Interviewer: What is the target?

Designer: It is the plasmid stabilization system protein ParE from Bacteroidota, possibly just one domain of it. The binder is a nanobody.

Interviewer: Here are the starting sequences, each numbered sequentially rather than by an antibody scheme.

Target: MRKVNWTIEAEEQYLKTIAFWIENNKSTSYSEKIIEEVIYTESLLIENPLIGIIVENTNNEVRRVLVLKNYSLYYRLDSDVIEIISFWANKMNPKDLNI

Starting nanobody: QVQLQESGGGLEQAGDSLRLSCAASGLTSSLLVSGWFRQAPGKEREFVAYIAGVRGKTYYTNSVKGRFTISRDNAKNTVYLQMNSLKPEDTAVYYCARDYYVEWLLEQSERVYWGQGTQVTVSS

The predicted pose of the binder on its target:
């Protein structure tokens, strides 16, 4: 069975996003949707890790998949490990994306 | 299909040690927060310890700090609670729990995944 491992940076991006929307909205509702979609996306990647599109200029090693139109999970596949290297808002400056 | 299975509970004397295990299936993400809670007869379920994140940060309720140690084996998808210097007030049903967000685990949100519980009884 494949495993999903998050890098420290990706986990921080995820937790920051969760906390941001709770504070911004004064409600947990949108953050719950993000968490549910992340869980669902992890399950899809476990079943078929090739569903993400290949990210240009990463030597074909990094793929991305959408989470609620607004976010992307960037990942690479190493044997049976799916490594999530970034959780990134699609509207943020791509210069700040470290992949 | 998420399932959590506790084991290792039993009858102990005060001062003894016991190790609880919680094996999980269906959740293999490093994002998972894993924790232990306990419920004594007639009381609400209370937090004991958690281990969280890629770095494995731990936190304990004050009454068990220094006596209990939470740990995990990611390869076996298993979380442990080593309970040393047991006291009669540690008597409870112990539940393992998992969630994707520490604050919701601590609040015992409806999204938290729970095991069935294992009884720990400590006599004086």
């Amino acid at each position: 069975m494949r495993k999903v491992n998050w890098t420290i940076e990706a986990e921080e991006q995820y937790l920051k996003t969760i906390a941001f929307w709770i504070e911004n909205n004064k409600s947990t509702s949108y953050s719950e949707k993000i968490i549910e979609e992340v869980i669902y996306t992890e399950s899809l990647l476990i079943e078929n890790p090739l569903i993400g599109i290949i990210v240009e200029n990463t030597n074909n090693e990094v793929r991305r998949v959408l989470v609620l139109k607004n976010y992307s999970l960037y990942y690479r596949l190493d044997s049976d490990v799916i490594e999530i290297i970034s959780f990134w808002a699609n509207k943020m400056n791509p210069k700040d994306l470290n992949i | 299909q998420v399932q959590l299975q506790e084991s290792g509970g039993g009858l102990e004397q005060a001062g003894d040690s016991l190790r609880l295990s919680c094996a999980a299936s269906g959740l293999t993400s490093s994002l998972l927060v894993s924790g232990w809670f306990r419920q004594a007869p007639g009381k609400e379920r209370e937090f004991v310890a958690y281990i969280a994140g890629v770095r494995g940060k731990t936190y304990y309720t004050n009454s068990v700090k220094g006596r209990f140690t939470i740990s995990r084996d990611n390869a076996k998808n298993t979380v442990y609670l080593q309970m040393n210097s047991l006291k009669p007030e540690d008597t409870a049903v112990y539940y393992c729990a998992r969630d994707y967000y520490v604050e919701w685990l601590l609040e015992q949100s409806e999204r938290v995944y729970w095991g069935q519980g294992t009884q720990v009884t400590v006599s004086s």

Where is the site?

Designer: It spans the target's N-terminal strand, around Val4 and Trp6, and neighbouring helices where hydrophobic residues such as Ile35 and Ile39 lie among glutamates. The nanobody's CDR1 lies along the strand, CDR2 meets target Ile8 and Glu11, and CDR3 covers the helices. All structures and outcomes here come from a prediction model, not measurement, and real binding may differ.

Interviewer: What does Glu107Lys in CDR3 do?

Designer: Predicted affinity rises sharply, and this variant becomes the current lead. Neither side chain contacts the target steadily, so the charge reversal may suit the acidic surface from a distance. Binder Thr28 also gains hydrogen bonds to the backbone of target Arg2 and Val4, while some packing elsewhere is lost.

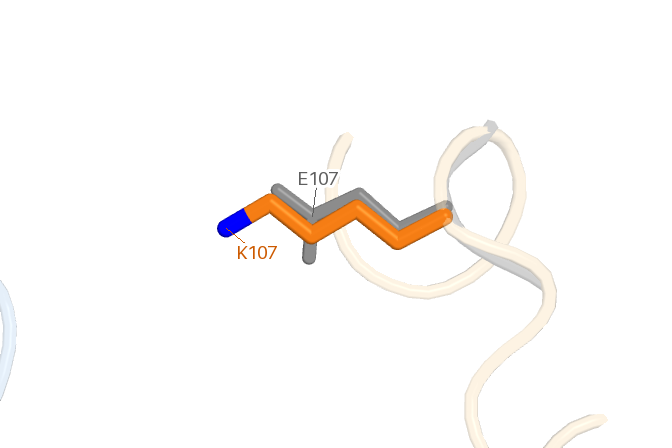
Glu107Lys, with the old side chain gray and the new one orange; target residues, blue in close-ups, are too distant to appear. Each close-up shows one of several predicted models, with close polar atoms joined by dashes; only those that persist from model to model count as bonds in the text.

Interviewer: How about Thr28Ser, Arg55Pro and Tyr100Thr, one in each CDR?

Designer: That variant ranks far lower, with no reliable pose. In the current lead, Thr28 holds the target's strand, Arg55 forms a salt bridge with target Glu12, and Tyr100 touches target Ile39 and Glu42. Any of these could be disturbed, so no single edit takes the blame.

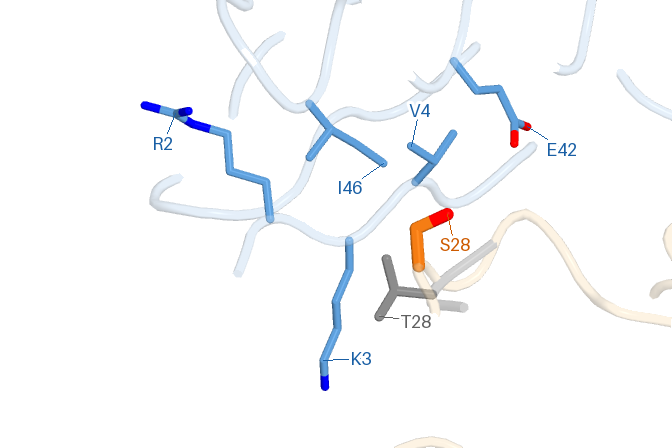
Thr28Ser overlaid on the current lead's pose, near target Arg2, Lys3 and Val4.

Interviewer: And Arg55Gly alone, in CDR2?

Designer: It is predicted to impair binding severely. Arginine's packing against target Ile8 and its salt bridge with Glu12 disappear, and glycine only grazes Glu11. Binder Trp104 also loses its hydrogen bond to target Glu32. Glycine's flexibility may unsettle the loop, so the missing side-chain contacts need not be the cause.

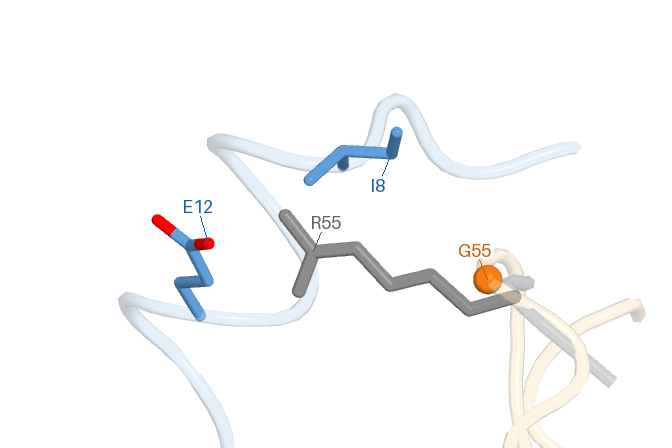
Arg55Gly beside target Ile8 and Glu12.

Interviewer: What about Ser29Gly and Leu31Tyr in CDR1, with Gly53Arg in CDR2?

Designer: Predicted affinity falls. The nanobody sits differently, without Ser29's hydrogen bond to target Glu42 or Leu31's packing on target Trp6 and Tyr14. Tyrosine finds no lasting contact, while the new arginine rests on target Ile39. That apparently does not make up for the CDR1 losses.

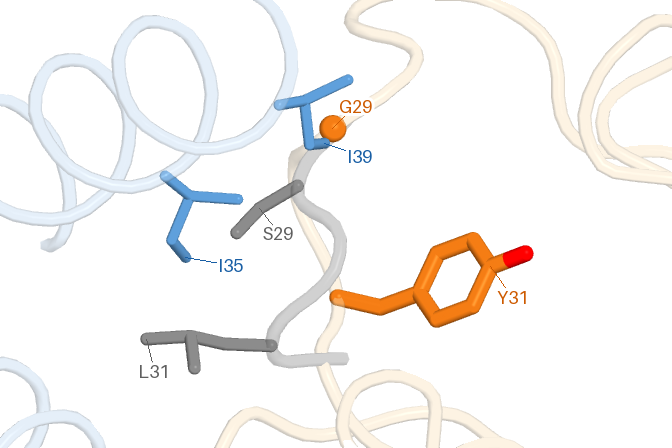
Leu31Tyr and Ser29Gly with target Ile35 and Ile39, the old binder overlaid on the new pose.

Interviewer: Suppose we combine Ser30Asn, Val54Pro and Tyr101Arg, across the three loops.

Designer: The ranking is essentially unchanged, and the current lead stays. The pose shifts: binder position 30 loses its hydrogen bonds to the target's strand, and position 101 leaves target Ile35. Proline keeps valine's packing on target Trp6 and Glu11 and adds Tyr14, which may compensate.

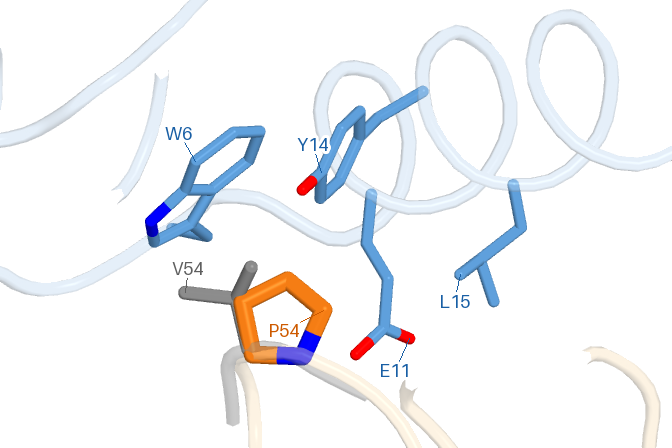
Val54Pro with target Trp6, Glu11 and Tyr14, the old binder overlaid on the new pose.

Interviewer: What follows from Gly26Ala in CDR1, with Tyr100Arg and Arg111Lys in CDR3?

Designer: Predicted affinity drops steeply. Lysine gains a salt bridge with target Glu36, and arginine lies against Ile35 and Ile39, but tyrosine's hydrogen bond to Glu42 goes. Alanine loses a faint touch on target Met1, and nearby binder Thr28 releases target Arg2 and Lys3. A new salt bridge does not guarantee a better design.

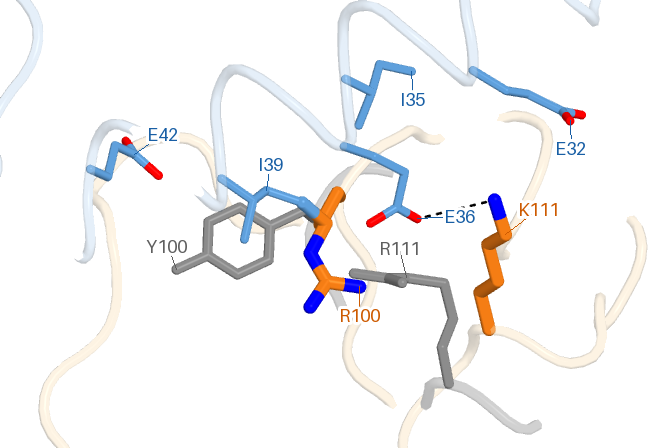
Tyr100Arg and Arg111Lys near target Ile35, Glu36, Ile39 and Glu42.

Interviewer: How does Arg55Asn in CDR2 fare with Asp99Ala and Ser109Thr in CDR3?

Designer: The combination is predicted to improve binding and becomes the current lead, keeping Lys107. The contacts do not explain it. Asparagine gives up target Ile8 and Glu12 and merely brushes Glu11, while positions 99 and 109 have no steady contact before or after. Loop shape may matter, but the edits cannot be credited separately.

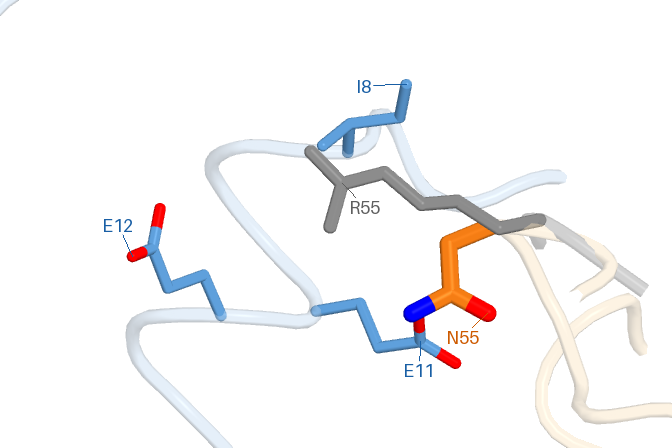
Arg55Asn near target Ile8, Glu11 and Glu12.

Interviewer: What about Val54Ile in CDR2?

Designer: It ranks much lower. Isoleucine keeps the packing on target Ile8 and Glu11 and the backbone hydrogen bond to Glu11, but loses Trp6. That is little change for so large a drop. Perhaps the longer side chain fits poorly where compact valine or proline can sit.

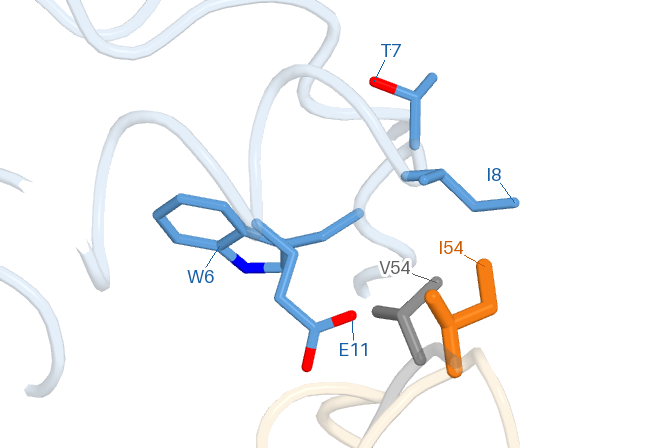
Val54Ile among target Trp6, Ile8 and Glu11.

Interviewer: And Leu31His in CDR1?

Designer: This edit is predicted to impair binding. Leucine nestles against target Trp6, Glu11 and Tyr14. In an altered pose, histidine hydrogen-bonds to Tyr14 and Glu42 and packs on Tyr14, Val38 and Ile39. Alongside the tyrosine variant, this suggests that leucine's greasy side chain suits the spot better than a polar ring.

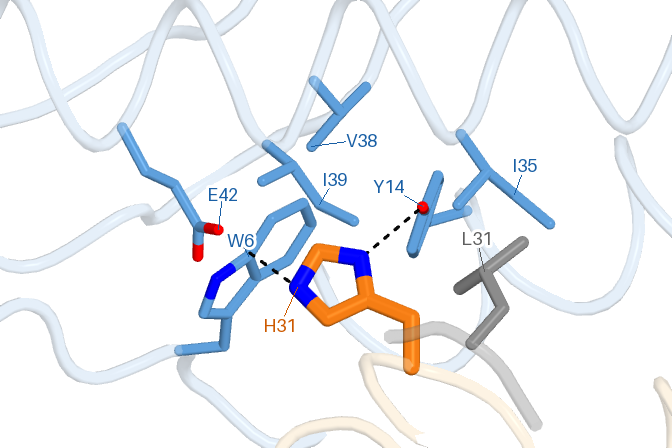
Leu31His with target Trp6, Tyr14 and Glu42, the old binder overlaid on the new pose.

Interviewer: What happens with Ser30Trp, Val54Ile and Trp104Phe, one per loop?

Designer: Predicted affinity falls heavily, and no dependable pose emerges. Ser30 normally hydrogen-bonds to the target's strand, where tryptophan may be too bulky. Phenylalanine lacks the ring NH that lets Trp104 bond to target Glu32. Val54Ile is already costly alone, so the other edits are hard to judge.

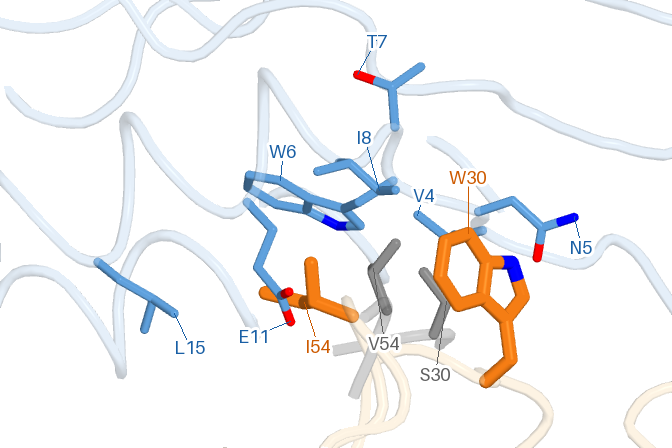
Val54Ile and Ser30Trp overlaid on the current lead's pose, near target Val4, Trp6 and Ile8.

Interviewer: Take Ser30Arg and Leu31Ile in CDR1, with Tyr101Arg in CDR3.

Designer: This variant ranks far lower, and its placement is uncertain. Ser30's bonds to target Val4 and Trp6, Leu31's packing on Trp6 and Tyr14, and Tyr101's contact with Ile35 are all at stake. Arg101 appears earlier without a net penalty, so I suspect CDR1.

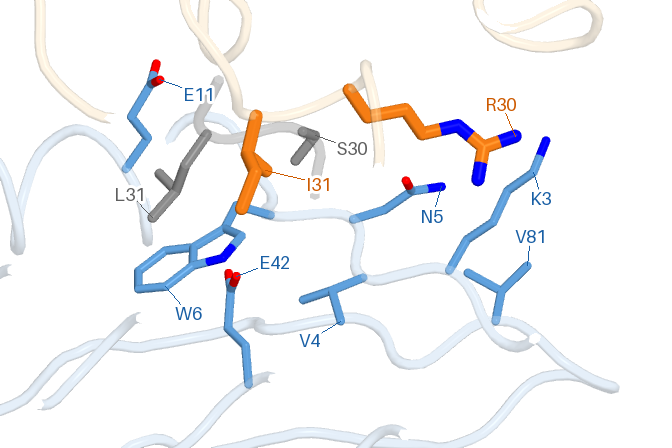
Leu31Ile and Ser30Arg overlaid on the current lead's pose, near target Val4, Trp6 and Glu11.

Interviewer: How about Ser30Val in CDR1, with Tyr100Leu and Tyr101Phe in CDR3?

Designer: They are predicted to impair binding greatly, leaving no trustworthy pose. Each removes a hydroxyl. The tyrosines' packing on target Ile39 and Ile35 could in principle survive, but valine cannot copy serine's side-chain hydrogen bond to the target's backbone.

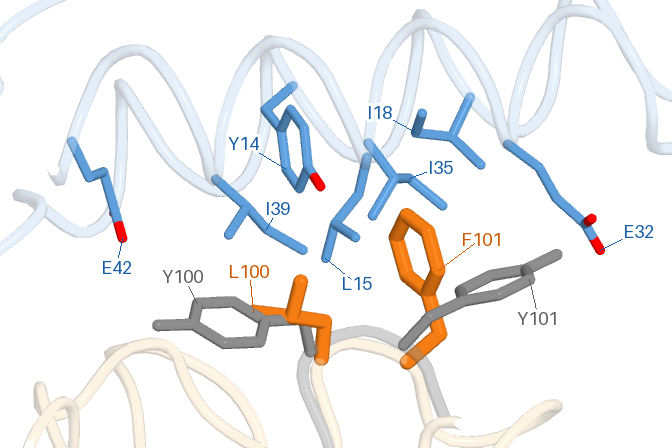
Tyr101Phe and Tyr100Leu overlaid on the current lead's pose, near target Ile35 and Ile39.

Interviewer: And Val54Ile in CDR2, with Tyr101Asp and Trp104Leu in CDR3?

Designer: Again predicted affinity plunges, without a settled pose. Beyond the known cost of Ile54, aspartate puts negative charge where tyrosine covers target Ile35, close to glutamates. Leucine also offers less surface than tryptophan for target Ile35 and Ile39. Either could contribute.

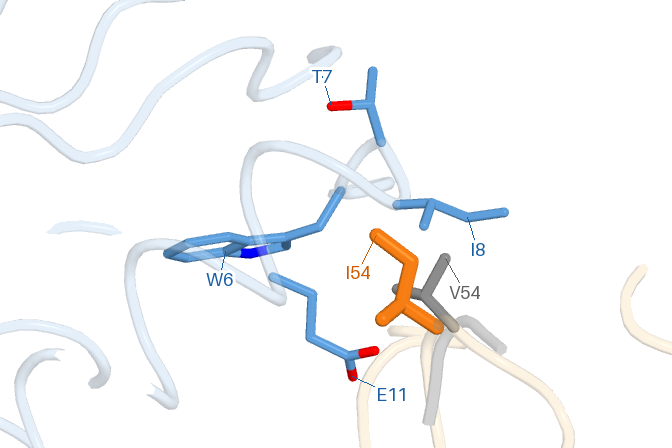
Val54Ile overlaid on the current lead's pose, beside target Trp6, Ile8 and Glu11.

Interviewer: What does Ser30Val do by itself?

Designer: It ranks much lower. Valine rests on target Asn5 and Trp6, but serine's hydrogen bonds to the backbone of Val4 and Trp6 vanish. Binder Thr28 loses its bonds to target Arg2 and Val4 too. In this pose, a small polar side chain seems to keep CDR1 paired with the strand.

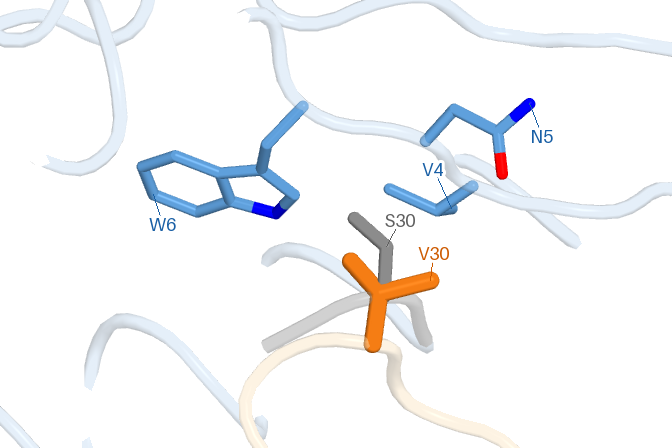
Ser30Val beside target Val4, Asn5 and Trp6.

Interviewer: What about Ser30Asp in CDR1, with Tyr100Ala and Trp104Tyr in CDR3?

Designer: The variant is predicted to impair binding badly, and the model cannot place it reliably. Aspartate cannot ordinarily donate serine's hydrogen bond to the target's backbone. The smaller CDR3 residues would also cover less of target Ile35 and Ile39, though the effects cannot be separated.

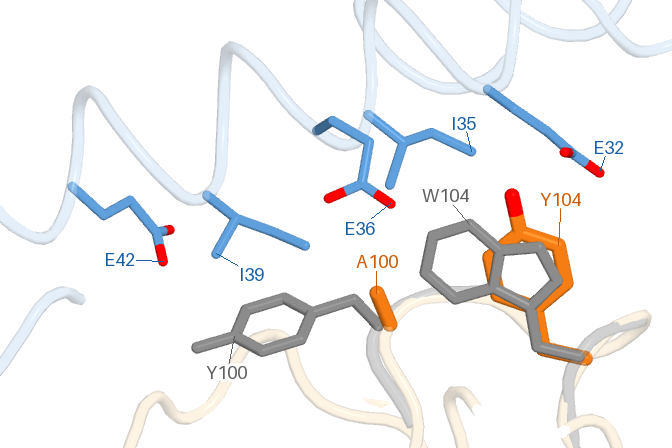
Trp104Tyr and Tyr100Ala overlaid on the current lead's pose, near target Glu32, Ile35 and Ile39.

Interviewer: How does Lys57Glu in CDR2 do with Trp104Leu and Arg111Lys in CDR3?

Designer: Predicted affinity falls. Leucine touches the target's Thr28 and Glu32, but lacks tryptophan's hydrogen bond to Glu32 and its packing on Ile35 and Ile39. Lysine preserves the salt bridge to target Glu36. Position 57 makes no steady contact either way, though added negative charge may be unwelcome.

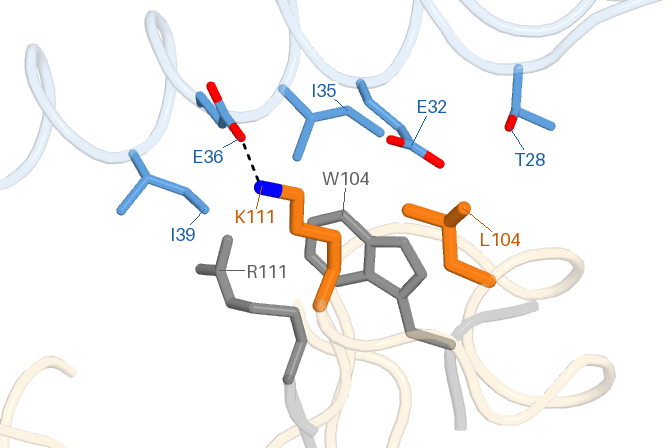
Trp104Leu and Arg111Lys near target Thr28, Glu32 and Glu36.

Interviewer: And Ser29Gln and Ser30Trp in CDR1, with Val54Ile in CDR2?

Designer: That ranks far lower, with no credible pose. Larger residues replace the serines that bond to target Glu42 and the strand, and valine's fit against target Trp6 is altered. Crowding is plausible, but Val54Ile alone could account for a large fall.

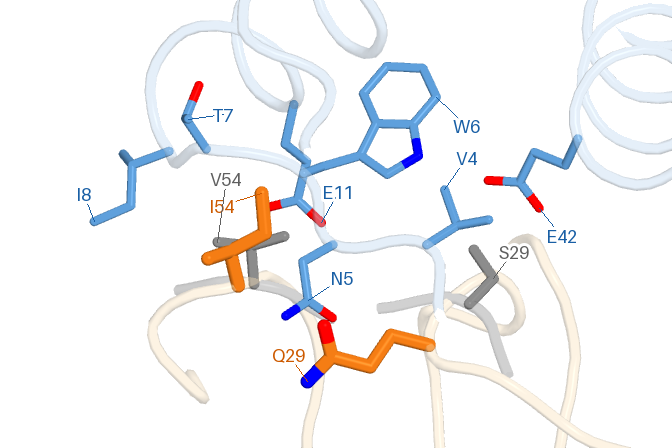
Val54Ile and Ser29Gln overlaid on the current lead's pose, near target Trp6, Glu11 and Glu42.

Interviewer: What does Asn55Tyr in CDR2 do?

Designer: Predicted affinity holds roughly level, so the current lead stays. Where asparagine skims target Glu11, tyrosine packs on Ile8, while binder Val54 loses contact with target Trp6. Position 55 appears to accept quite different side chains.

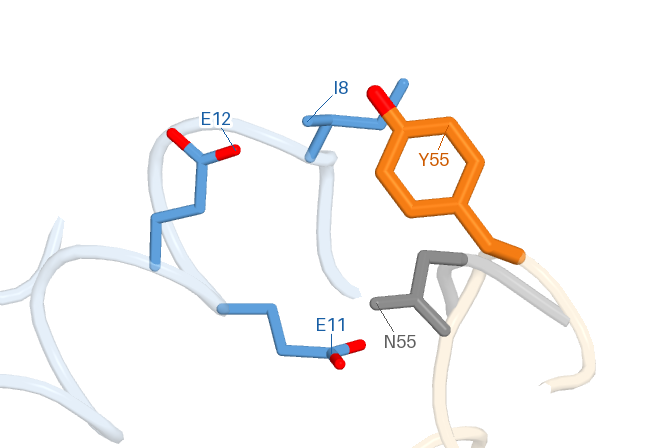
Asn55Tyr near target Ile8, Glu11 and Glu12.

Interviewer: Which design is best overall?

Designer: The one carrying Glu107Lys, Arg55Asn, Asp99Ala and Ser109Thr. It ranks far higher than the start, with a confidently predicted interface, although none of these new side chains touches the target steadily.

Final nanobody: QVQLQESGGGLEQAGDSLRLSCAASGLTSSLLVSGWFRQAPGKEREFVAYIAGVNGKTYYTNSVKGRFTISRDNAKNTVYLQMNSLKPEDTAVYYCARAYYVEWLLKQTERVYWGQGTQVTVSS

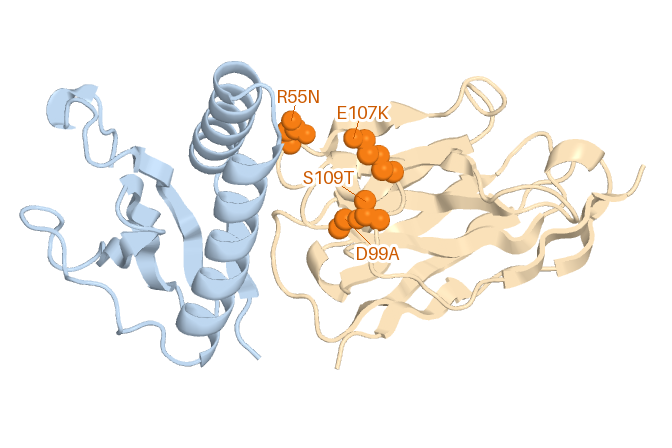
The final complex, with the target pale blue, the binder pale orange and the changed side chains as orange spheres.

Interviewer: So what does this target want from a binder?

Designer: The predictions favor a CDR1 paired with the target's strand through Thr28 and Ser30, with small, polar Ser29 bonding to target Glu42. They favor leucine at binder position 31 and compact valine at 54, both against target Trp6 and Glu11.

In CDR3, they favor aromatic Tyr100, Tyr101 and Trp104 over target Ile35 and Ile39, with Trp104 also bonding to Glu32 and a basic residue at 111 facing Glu36. Those preferences are less certain, since these positions change only in combinations. Lysine rather than glutamate at 107 gives the clearest predicted gain.

They disfavor valine at binder position 30, polar rings at 31, isoleucine at 54, glycine at 55 and, more tentatively, bulky residues at 30 or added negative charge near this acidic site.